# Editing a nanobody against the flagellar secretion chaperone FliS

Target, FliS: MQIRRGAQAYARVGLETAVMSASPHQLIVLLFDGLDKAILQARWAIEQGDIAMKGAMLSKAIAIIDEGLRAALDVEKGVIGEDLERLYAYMSHSLVKVNASNDLDLLGHVEQLAGDIGGAWRAIAPGA

Starting nanobody (VHH), numbered sequentially along the chain: EVQLVESGGGLVQAGGSLRLSCVASGITGSSLFMAWYRQPPGNERDWVATILLARKYYADSVKGRFTVSRDNAKNTLYLQMNSLEPEDTATYYCWDLSDEIWGQGTLVTVSS

Structure prediction before any mutation:
Amino acid sequence: MQIRRGAQAYARVGLETAVMSASPHQLIVLLFDGLDKAILQARWAIEQGDIAMKGAMLSKAIAIIDEGLRAALDVEKGVIGEDLERLYAYMSHSLVKVNASNDLDLLGHVEQLAGDIGGAWRAIAPGA
Amino acid sequence: EVQLVESGGGLVQAGGSLRLSCVASGITGSSLFMAWYRQPPGNERDWVATILLARKYYADSVKGRFTVSRDNAKNTLYLQMNSLEPEDTATYYCWDLSDEIWGQGTLVTVSS
């Protein structure tokens, strides 16, 4: 089940306990919360010159996208899935470039995309 | 076949303005996400601006000076560049998410 693949990505990156009881929608929200946090920490690491923390947080963000968010698209039956899958792929690829280049403008772009997409998810079902 | 063709580049004095166009041809669907990147001489391509549906995103270095827009009837993406500075000198590229393609680029040179 694709929900469990997303849960495994969360567990792999240290966001484990709430995932065991989460609905499909709650899992997506938790993935975006983790992504937003990882991007914030990556920004601080770049600004401080902390290469180890930068690599760790960007790798965590990439895993949340590739193993969590993209995997969850199959559960939703892909109504807008092709465009959203390409957008998630763009975000993941951009984070790889940020890791190589320390490009804070590009990181900010991914941060804004994540915020807008995640915000739309949070607005759909506020109280299961 | 989908192609992106940029135009409108040229030589301009610092403080001046240019308007770049990117015409998409061969498009059979809508391009919801299009972006401008630029490659300064001897450097990598840097993100400049994106339009996603009605939302617009800008790199910090161009906010307030550049405006991205799109004319869907003409399948054309625009970049209005005002208050140009020598560091804006670059080849400007258009990029489309749906087809994952780049244009050939248009050169902008800003002299002081």
């Amino acid at each position: 089940m694709q929900i469990r693949r997303g849960a495994q990505a969360y567990a792999r990156v240290g966001l484990e306990t709430a995932v065991m009881s989460a609905s499909p929608h709650q899992l997506i929200v938790l993935l975006f919360d983790g992504l937003d946090k990882a991007i914030l920490q990556a920004r601080w690491a770049i600004e401080q010159g902390d290469i180890a923390m930068k690599g760790a947080m960007l790798s965590k963000a990439i895993a949340i996208i590739d193993e969590g968010l993209r995997a969850a698209l199959d559960v939703e039956k892909g109504v807008i899935g092709e465009d959203l899958e390409r957008l998630y792929a763009y975000m993941s690829h951009s984070l790889v470039k940020v890791n190589a280049s320390n490009d804070l403008d590009l990181l900010g772009h991914v941060e804004q995309l994540a915020g807008d997409i995640g915000g739309a998810w949070r607005a759909i079902a506020p109280g299961a | 076949e989908v192609q992106l063709v940029e135009s409108g580049g040229g030589l301009v004095q610092a403080g001046g303005s240019l308007r770049l166009s990117c015409v998409a041809s061969g498009i059979t669907g809508s391009s919801l996400f299009m972006a401008w990147y630029r490659q300064p001489p001897g450097n990598e391509r840097d993100w400049v601006a994106t339009i996603l549906l009605a939302r617009k995103y800008y790199a910090d270095s161009v906010k307030g000076r550049f405006t991205v827009s799109r004319d869907n009837a003409k399948n054309t993406l625009y970049l209005q560049m005002n208050s140009l500075e020598p560091e804006d000198t670059a080849t400007y590229y258009c990029w489309d998410l749906s087809d994952e393609i780049w244009g050939q680029g248009t050169l902008v040179t800003v002299s002081s």

However plausible they look, all structures and binding effects here are computed predictions, not measurements.

## CDR2 and Phe33 of CDR1

The first step is A59G, with the starting design as the incumbent. The binder's Ala59, in CDR2, rests against the target's Asp105. Our model suggests that A59G severely hinders recognition of the target, so the edit is dropped. The variant has no reliable docked pose. Glycine removes a methyl group and loosens the backbone, which may matter because the neighboring binder residue, Asp60, makes a backbone hydrogen bond to Asp105.

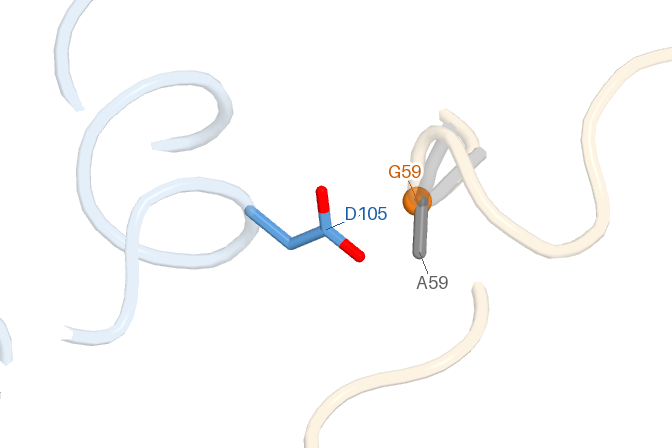
A59G beside the target's Asp105, with the old side chain in gray, the new one in orange and target residues in blue. These views use one predicted model apiece and draw its polar contacts as dashes; only those that persist from model to model count as bonds in the text.

Next is L52P, also in CDR2, where Leu52 only grazes the target's Leu87 and Leu113. The predicted verdict is that proline seems to hurt binding badly. The model cannot place this variant with any certainty. Such light contacts hardly explain the loss, but proline restricts the backbone and removes its NH, so a change in loop shape is plausible.

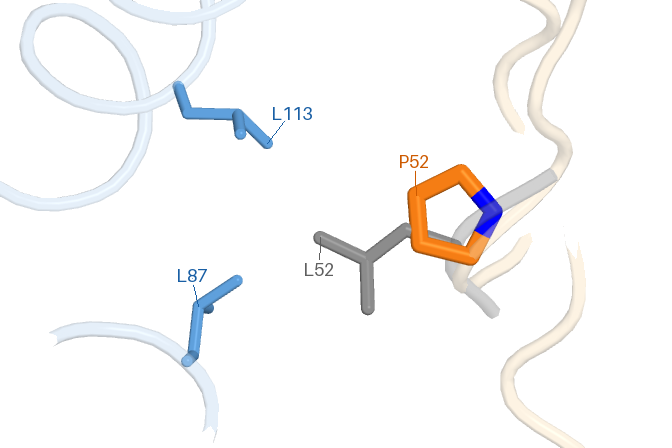
L52P overlaid on the earlier design's pose, near the target's Leu87 and Leu113.

F33L moves to CDR1, where the binder's Phe33 lies against the target's Leu87, Tyr90 and Leu113. Against the target, the F33L variant is predicted to perform worse than the incumbent. Leu33 keeps just a glancing contact with Leu87, while the binder's framework Tyr37 gains packing against Tyr90. Leucine is still hydrophobic, but it apparently cannot span this patch as the flat ring does, and the gain at Tyr37 does not compensate.

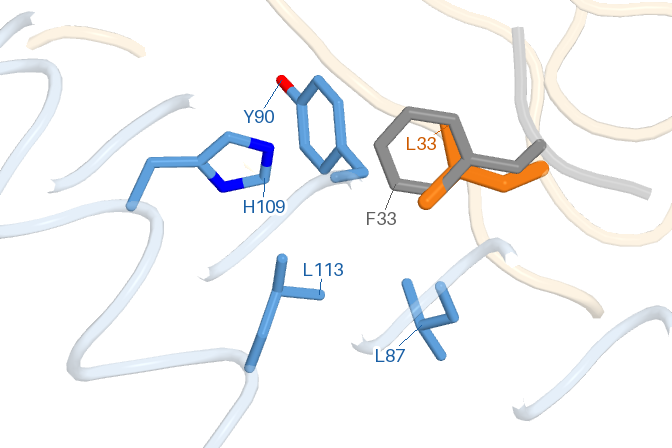
F33L with the target's Leu87, Tyr90, His109 and Leu113.

R55Q changes a CDR2 arginine that leans on the target's Asp116 and forms a salt bridge with it. Per the model, binding after R55Q moves downward relative to the incumbent. Gln55 hardly reaches Asp116, and the salt bridge is gone. Glutamine can donate hydrogen bonds, but it is shorter and neutral, which probably makes it a weaker partner for this carboxylate.

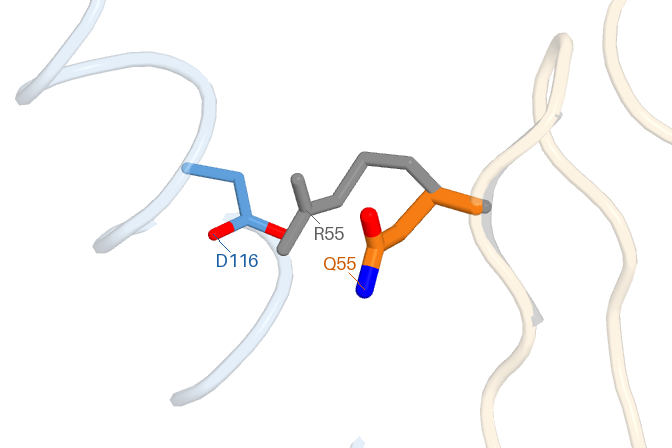
R55Q next to the target's Asp116.

L52I returns to the binder's Leu52 and its faint contacts with the target's Leu87 and Leu113. Our model suggests that L52I greatly hinders recognition. No dependable pose emerges, even though size and hydrophobicity are conserved. Isoleucine branches at the beta carbon, so like proline it crowds the backbone. The loop may need leucine's particular shape, though the contacts alone do not show why.

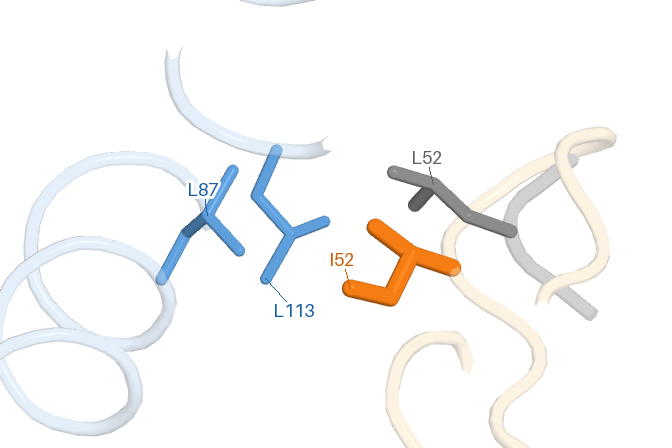
L52I near the target's Leu87 and Leu113.

F33N puts a small amide in place of the binder ring that covers the target's Leu87, Tyr90 and Leu113. In the prediction, this edit seems very damaging to binding, and the model finds no convincing complex. Asparagine gives up both bulk and nonpolar character, which would explain why it fares worse than leucine on this largely hydrophobic surface.

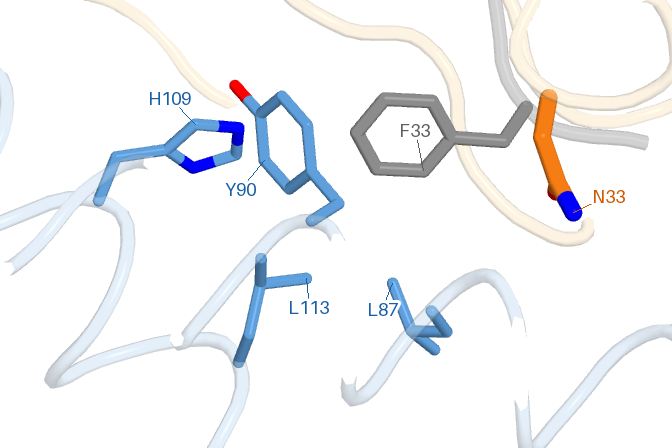
F33N superimposed on the earlier pose, with the target's Leu87, Tyr90, His109 and Leu113.

Y57Q edits the CDR2 tyrosine, which lies along the target's His109, Gln112 and Leu113 and hydrogen-bonds to Asp116. The Y57Q variant is predicted to perform far worse than the incumbent. Its position on the target becomes uncertain. Glutamine keeps a polar tip, but it likely lacks the breadth and reach to cover this stretch of helix and still meet Asp116.

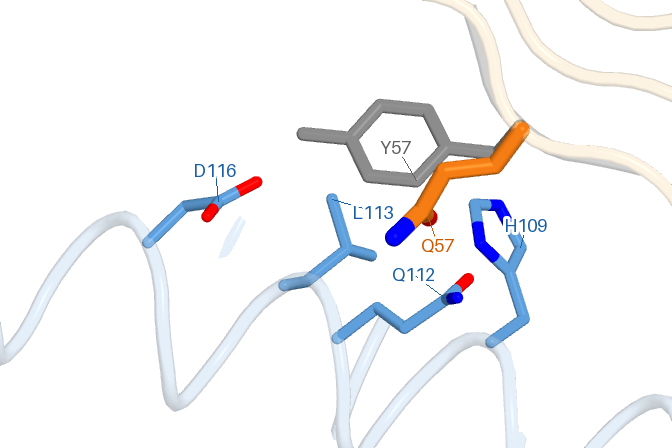
Y57Q laid over the earlier pose, facing the target's His109, Gln112, Leu113 and Asp116.

R55H offers histidine in place of the binder arginine paired with the target's Asp116. Per the model, binding falls below the incumbent's. His55 only brushes Asp116, with no salt bridge. Histidine is shorter and mostly uncharged at neutral pH, so it probably shares glutamine's shortcomings.

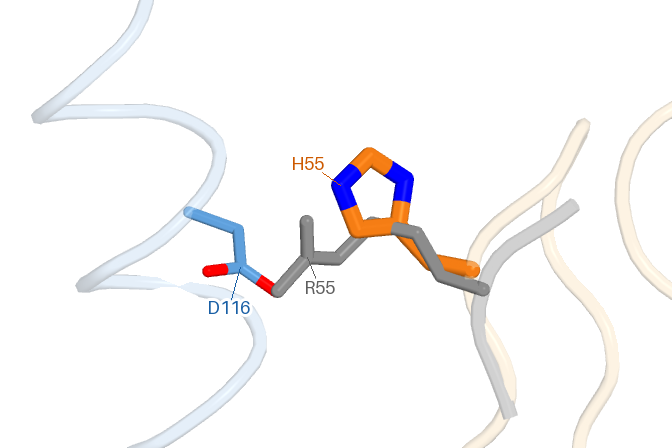
R55H beside the target's Asp116.

R55N puts asparagine at the same binder position, again replacing the salt-bridge partner of the target's Asp116. Our model suggests that R55N hinders recognition. Asn55 is left with marginal contact to Asp116. All of these replacements still dock but do less well, which suggests that the ion pair strengthens the interface without being essential to the pose.

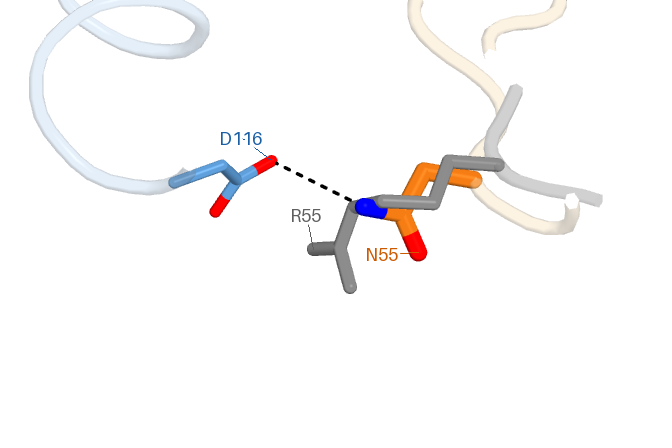
R55N with the target's Asp116.

Y57K swaps in lysine for the binder tyrosine that contacts the target's His109, Gln112, Leu113 and Asp116. The computed result is that lysine seems to hurt binding severely. No trustworthy pose is found. A positive charge could in principle pair with Asp116, but a thin, flexible chain is probably a poor substitute for the ring's broad face.

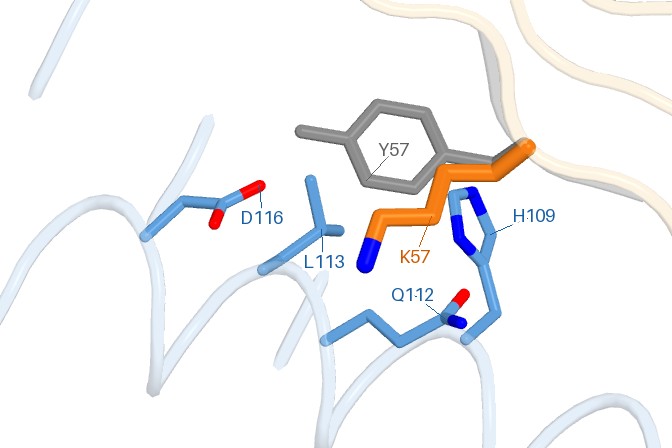
Y57K overlaid on the earlier pose, with the target's His109, Gln112, Leu113 and Asp116.

F33Y adds a hydroxyl to the binder ring seated against the target's Leu87, Tyr90 and Leu113. The F33Y variant performs far worse than the incumbent in the model, which cannot settle on a binding mode. Aromaticity alone is evidently not enough. The hydroxyl may not fit, or it may be buried without a hydrogen-bond partner.

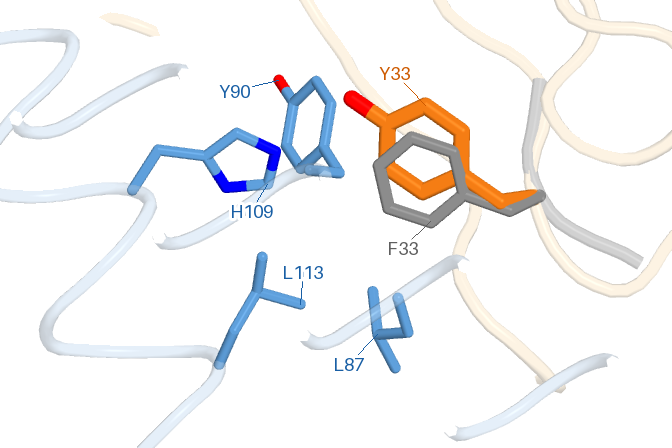
F33Y placed on the earlier pose, among the target's Leu87, Tyr90, His109 and Leu113.

Y57L puts a purely nonpolar side chain where the binder's Tyr57 covers the target's His109, Gln112 and Leu113 and bonds to Asp116. Per the model, binding drops steeply relative to the incumbent. The docking is again unreliable. Leucine has neither the flat ring nor the hydroxyl, so hydrophobicity by itself appears insufficient here. The starting design remains the incumbent.

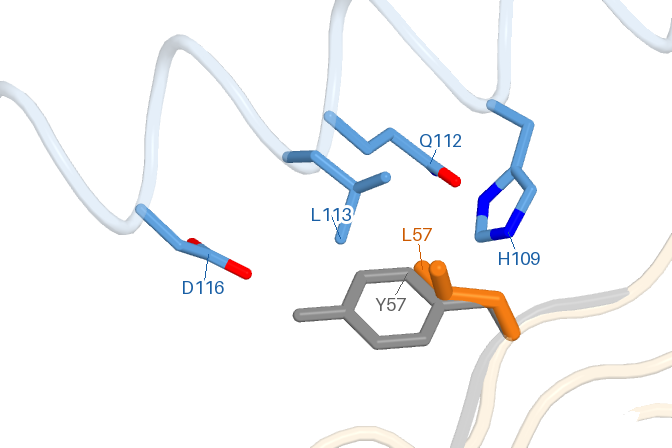
Y57L superimposed on the earlier pose, near the target's His109, Gln112, Leu113 and Asp116.

## Across the three CDRs

L32I alters the CDR1 leucine that sits against the target's Asp83. Our model suggests that L32I enhances recognition, and this variant becomes the incumbent. Ile32 still contacts Asp83, while the binder's framework Arg45 loses its backbone hydrogen bond to the target's Lys97. These contacts do not explain the gain. Beta branching might steady the loop that carries Phe33, but that is only an inference.

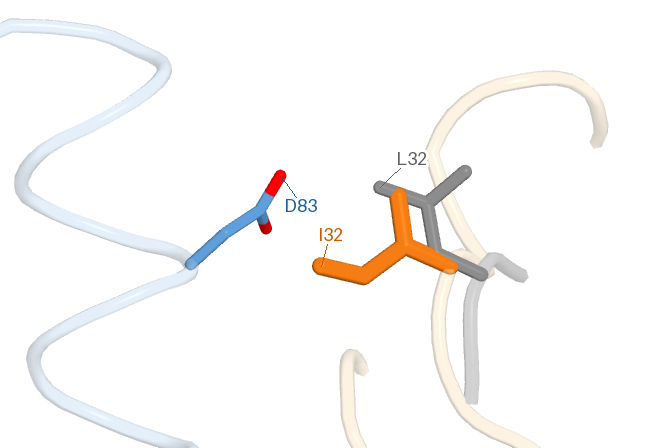
L32I beside the target's Asp83.

Y57E is made on this new background, where the binder's Tyr57 presses against the target's His109, Gln112, Leu113 and Asp116 and keeps its hydrogen bond to Asp116. The predicted effect is a large loss of binding, with no credible pose. Glutamate may be repelled by Asp116. Since neutral and positive replacements also fare badly, though, losing tyrosine's ring and hydroxyl is the likelier common cause.

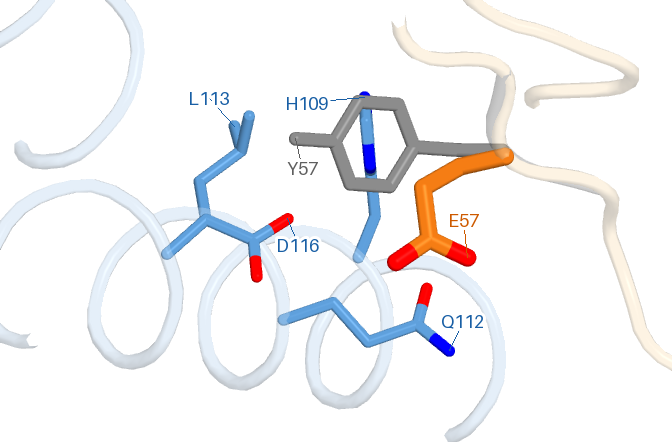
Y57E laid over the earlier pose, with the target's His109, Gln112, Leu113 and Asp116.

L97W enlarges the binder's Leu97, in CDR3, which nestles against the target's Arg86, Leu87 and Tyr90. The L97W variant is predicted to perform much worse than the incumbent. The model loses any well-defined placement on the target. The bulky indole probably overfills a space suited to leucine and keeps neighboring binder residues from seating.

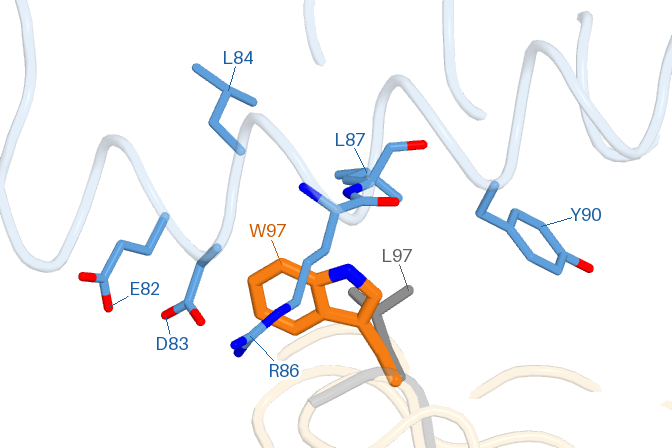
L97W overlaid on the earlier pose, with the target's Glu82, Asp83, Leu84, Arg86, Leu87 and Tyr90.

G29R adds a long, charged side chain in CDR1, where Gly29 has no consistent contact with the target. Per the model, binding moves upward, and the L32I/G29R design becomes the incumbent. Arg29 now lies against the target's Val79. The binder's Arg45 regains its backbone hydrogen bond to Lys97, and its Tyr57 gives up packing against Asp116 while keeping the hydrogen bond. Arg29 makes no salt bridge, so the benefit may come from its long chain extending the interface, or from replacing a flexible glycine.

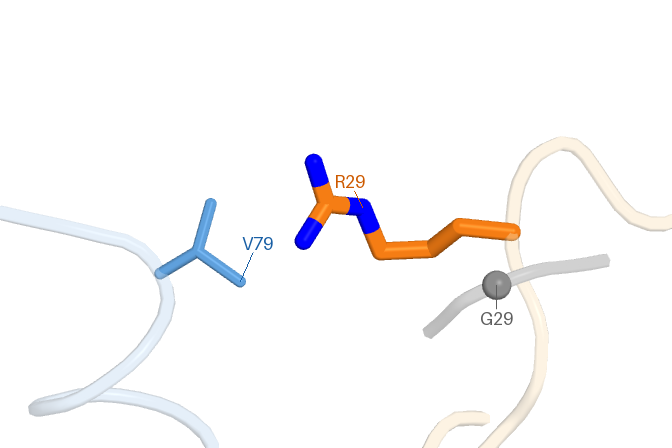
G29R next to the target's Val79.

T50I changes the CDR2 threonine that both touches and hydrogen-bonds to the target's His109. Our model suggests that T50I strongly hinders recognition, so it is not kept. The variant yields no reliable complex. Isoleucine retains the beta branch but trades the hydroxyl for nonpolar bulk, which likely removes a partner for His109 and may crowd it too.

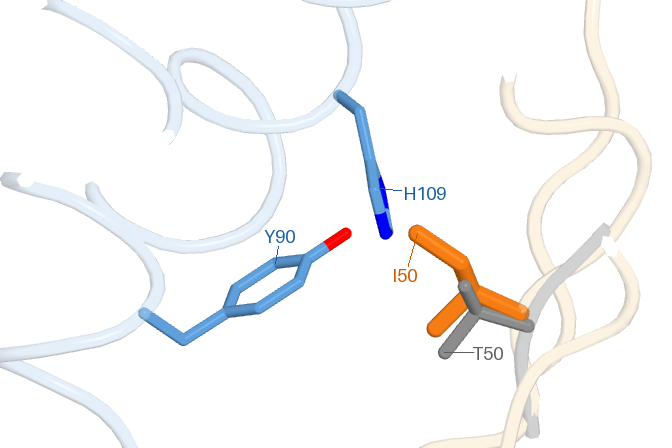
T50I superimposed on the earlier pose, near the target's Tyr90 and His109.

F33V shrinks the binder residue that spans the target's Leu87, Tyr90 and Leu113. In the model, valine seems to hurt binding greatly, and the pose is left undetermined. Valine is even shorter than leucine and presumably leaves more of the patch uncovered. Together with the asparagine and tyrosine results, this points to a site closely matched to phenylalanine.

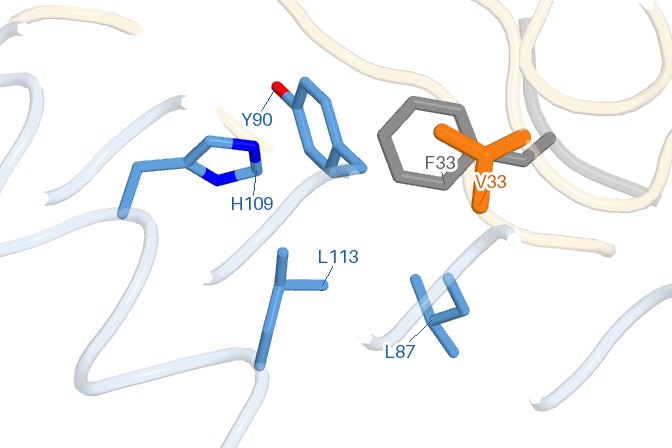
F33V with the target's Leu87, Tyr90, His109 and Leu113.

L97V shortens the binder's Leu97, which in the current incumbent contacts the target's Arg86 and Leu87. The L97V variant is predicted to perform far worse than the incumbent and is dropped. Val97 still meets Arg86 but no longer reaches Leu87. With tryptophan apparently too large and valine too short, this position seems to need leucine's intermediate reach.

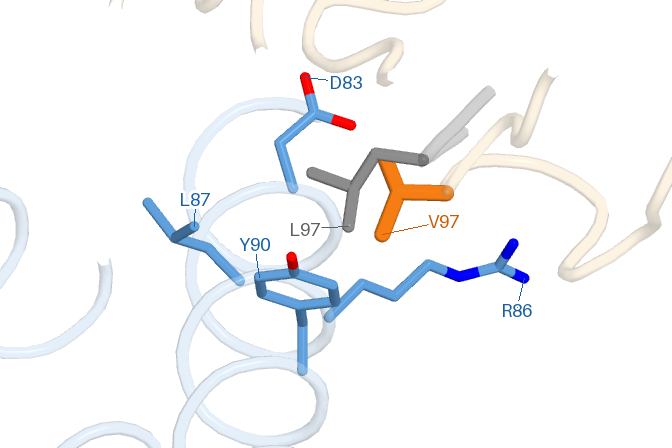
L97V with the target's Asp83, Arg86, Leu87 and Tyr90.

## The interface as a whole

The best design overall carries G29R/L32I. It is predicted to bind far better than the start, and its interface is modelled with confidence.

Final sequence: EVQLVESGGGLVQAGGSLRLSCVASGITRSSIFMAWYRQPPGNERDWVATILLARKYYADSVKGRFTVSRDNAKNTLYLQMNSLEPEDTATYYCWDLSDEIWGQGTLVTVSS

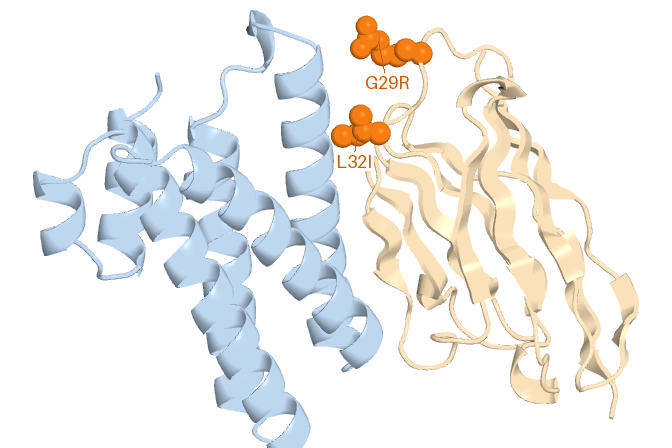
The whole final complex, with the target in pale blue, the binder in pale orange and the side chains changed by G29R/L32I as orange spheres.

The predictions favor close-fitting nonpolar side chains over the target's helical patch of Leu87, Tyr90 and Leu113. On the binder, that means phenylalanine at 33 and leucine at 52 and 97, with both leucines contacting Leu87 in the final model. Around the target's His109 and Asp116, they favor a small hydroxyl-bearing residue at binder position 50, tyrosine at 57 for combined packing and hydrogen bonding, and arginine at 55 for the salt bridge. Alanine is preferred to glycine at 59, beside the target's Asp105.

Other modelled contacts are untested by edits. The binder's Tyr37 and Trp95 engage the target's Tyr90, its Trp47 covers Asp105, Leu106 and His109, and its Ser98 and Glu100 hold Arg86 through a backbone hydrogen bond and a salt bridge. The binder's Asp46 and Asp60 sit near like charges on the target's Asp103 and Asp105, at an unknown cost.

The predicted gains come from the CDR1 edge, with arginine at 29 against the target's Val79 and isoleucine at 32 against Asp83. The predictions argue against resizing the binder's central hydrophobic residues, adding polarity at 33, removing the hydroxyl at 50, the ring at 57 or the charge at 55, and assuming that a lightly contacting residue such as Leu52 is free to change.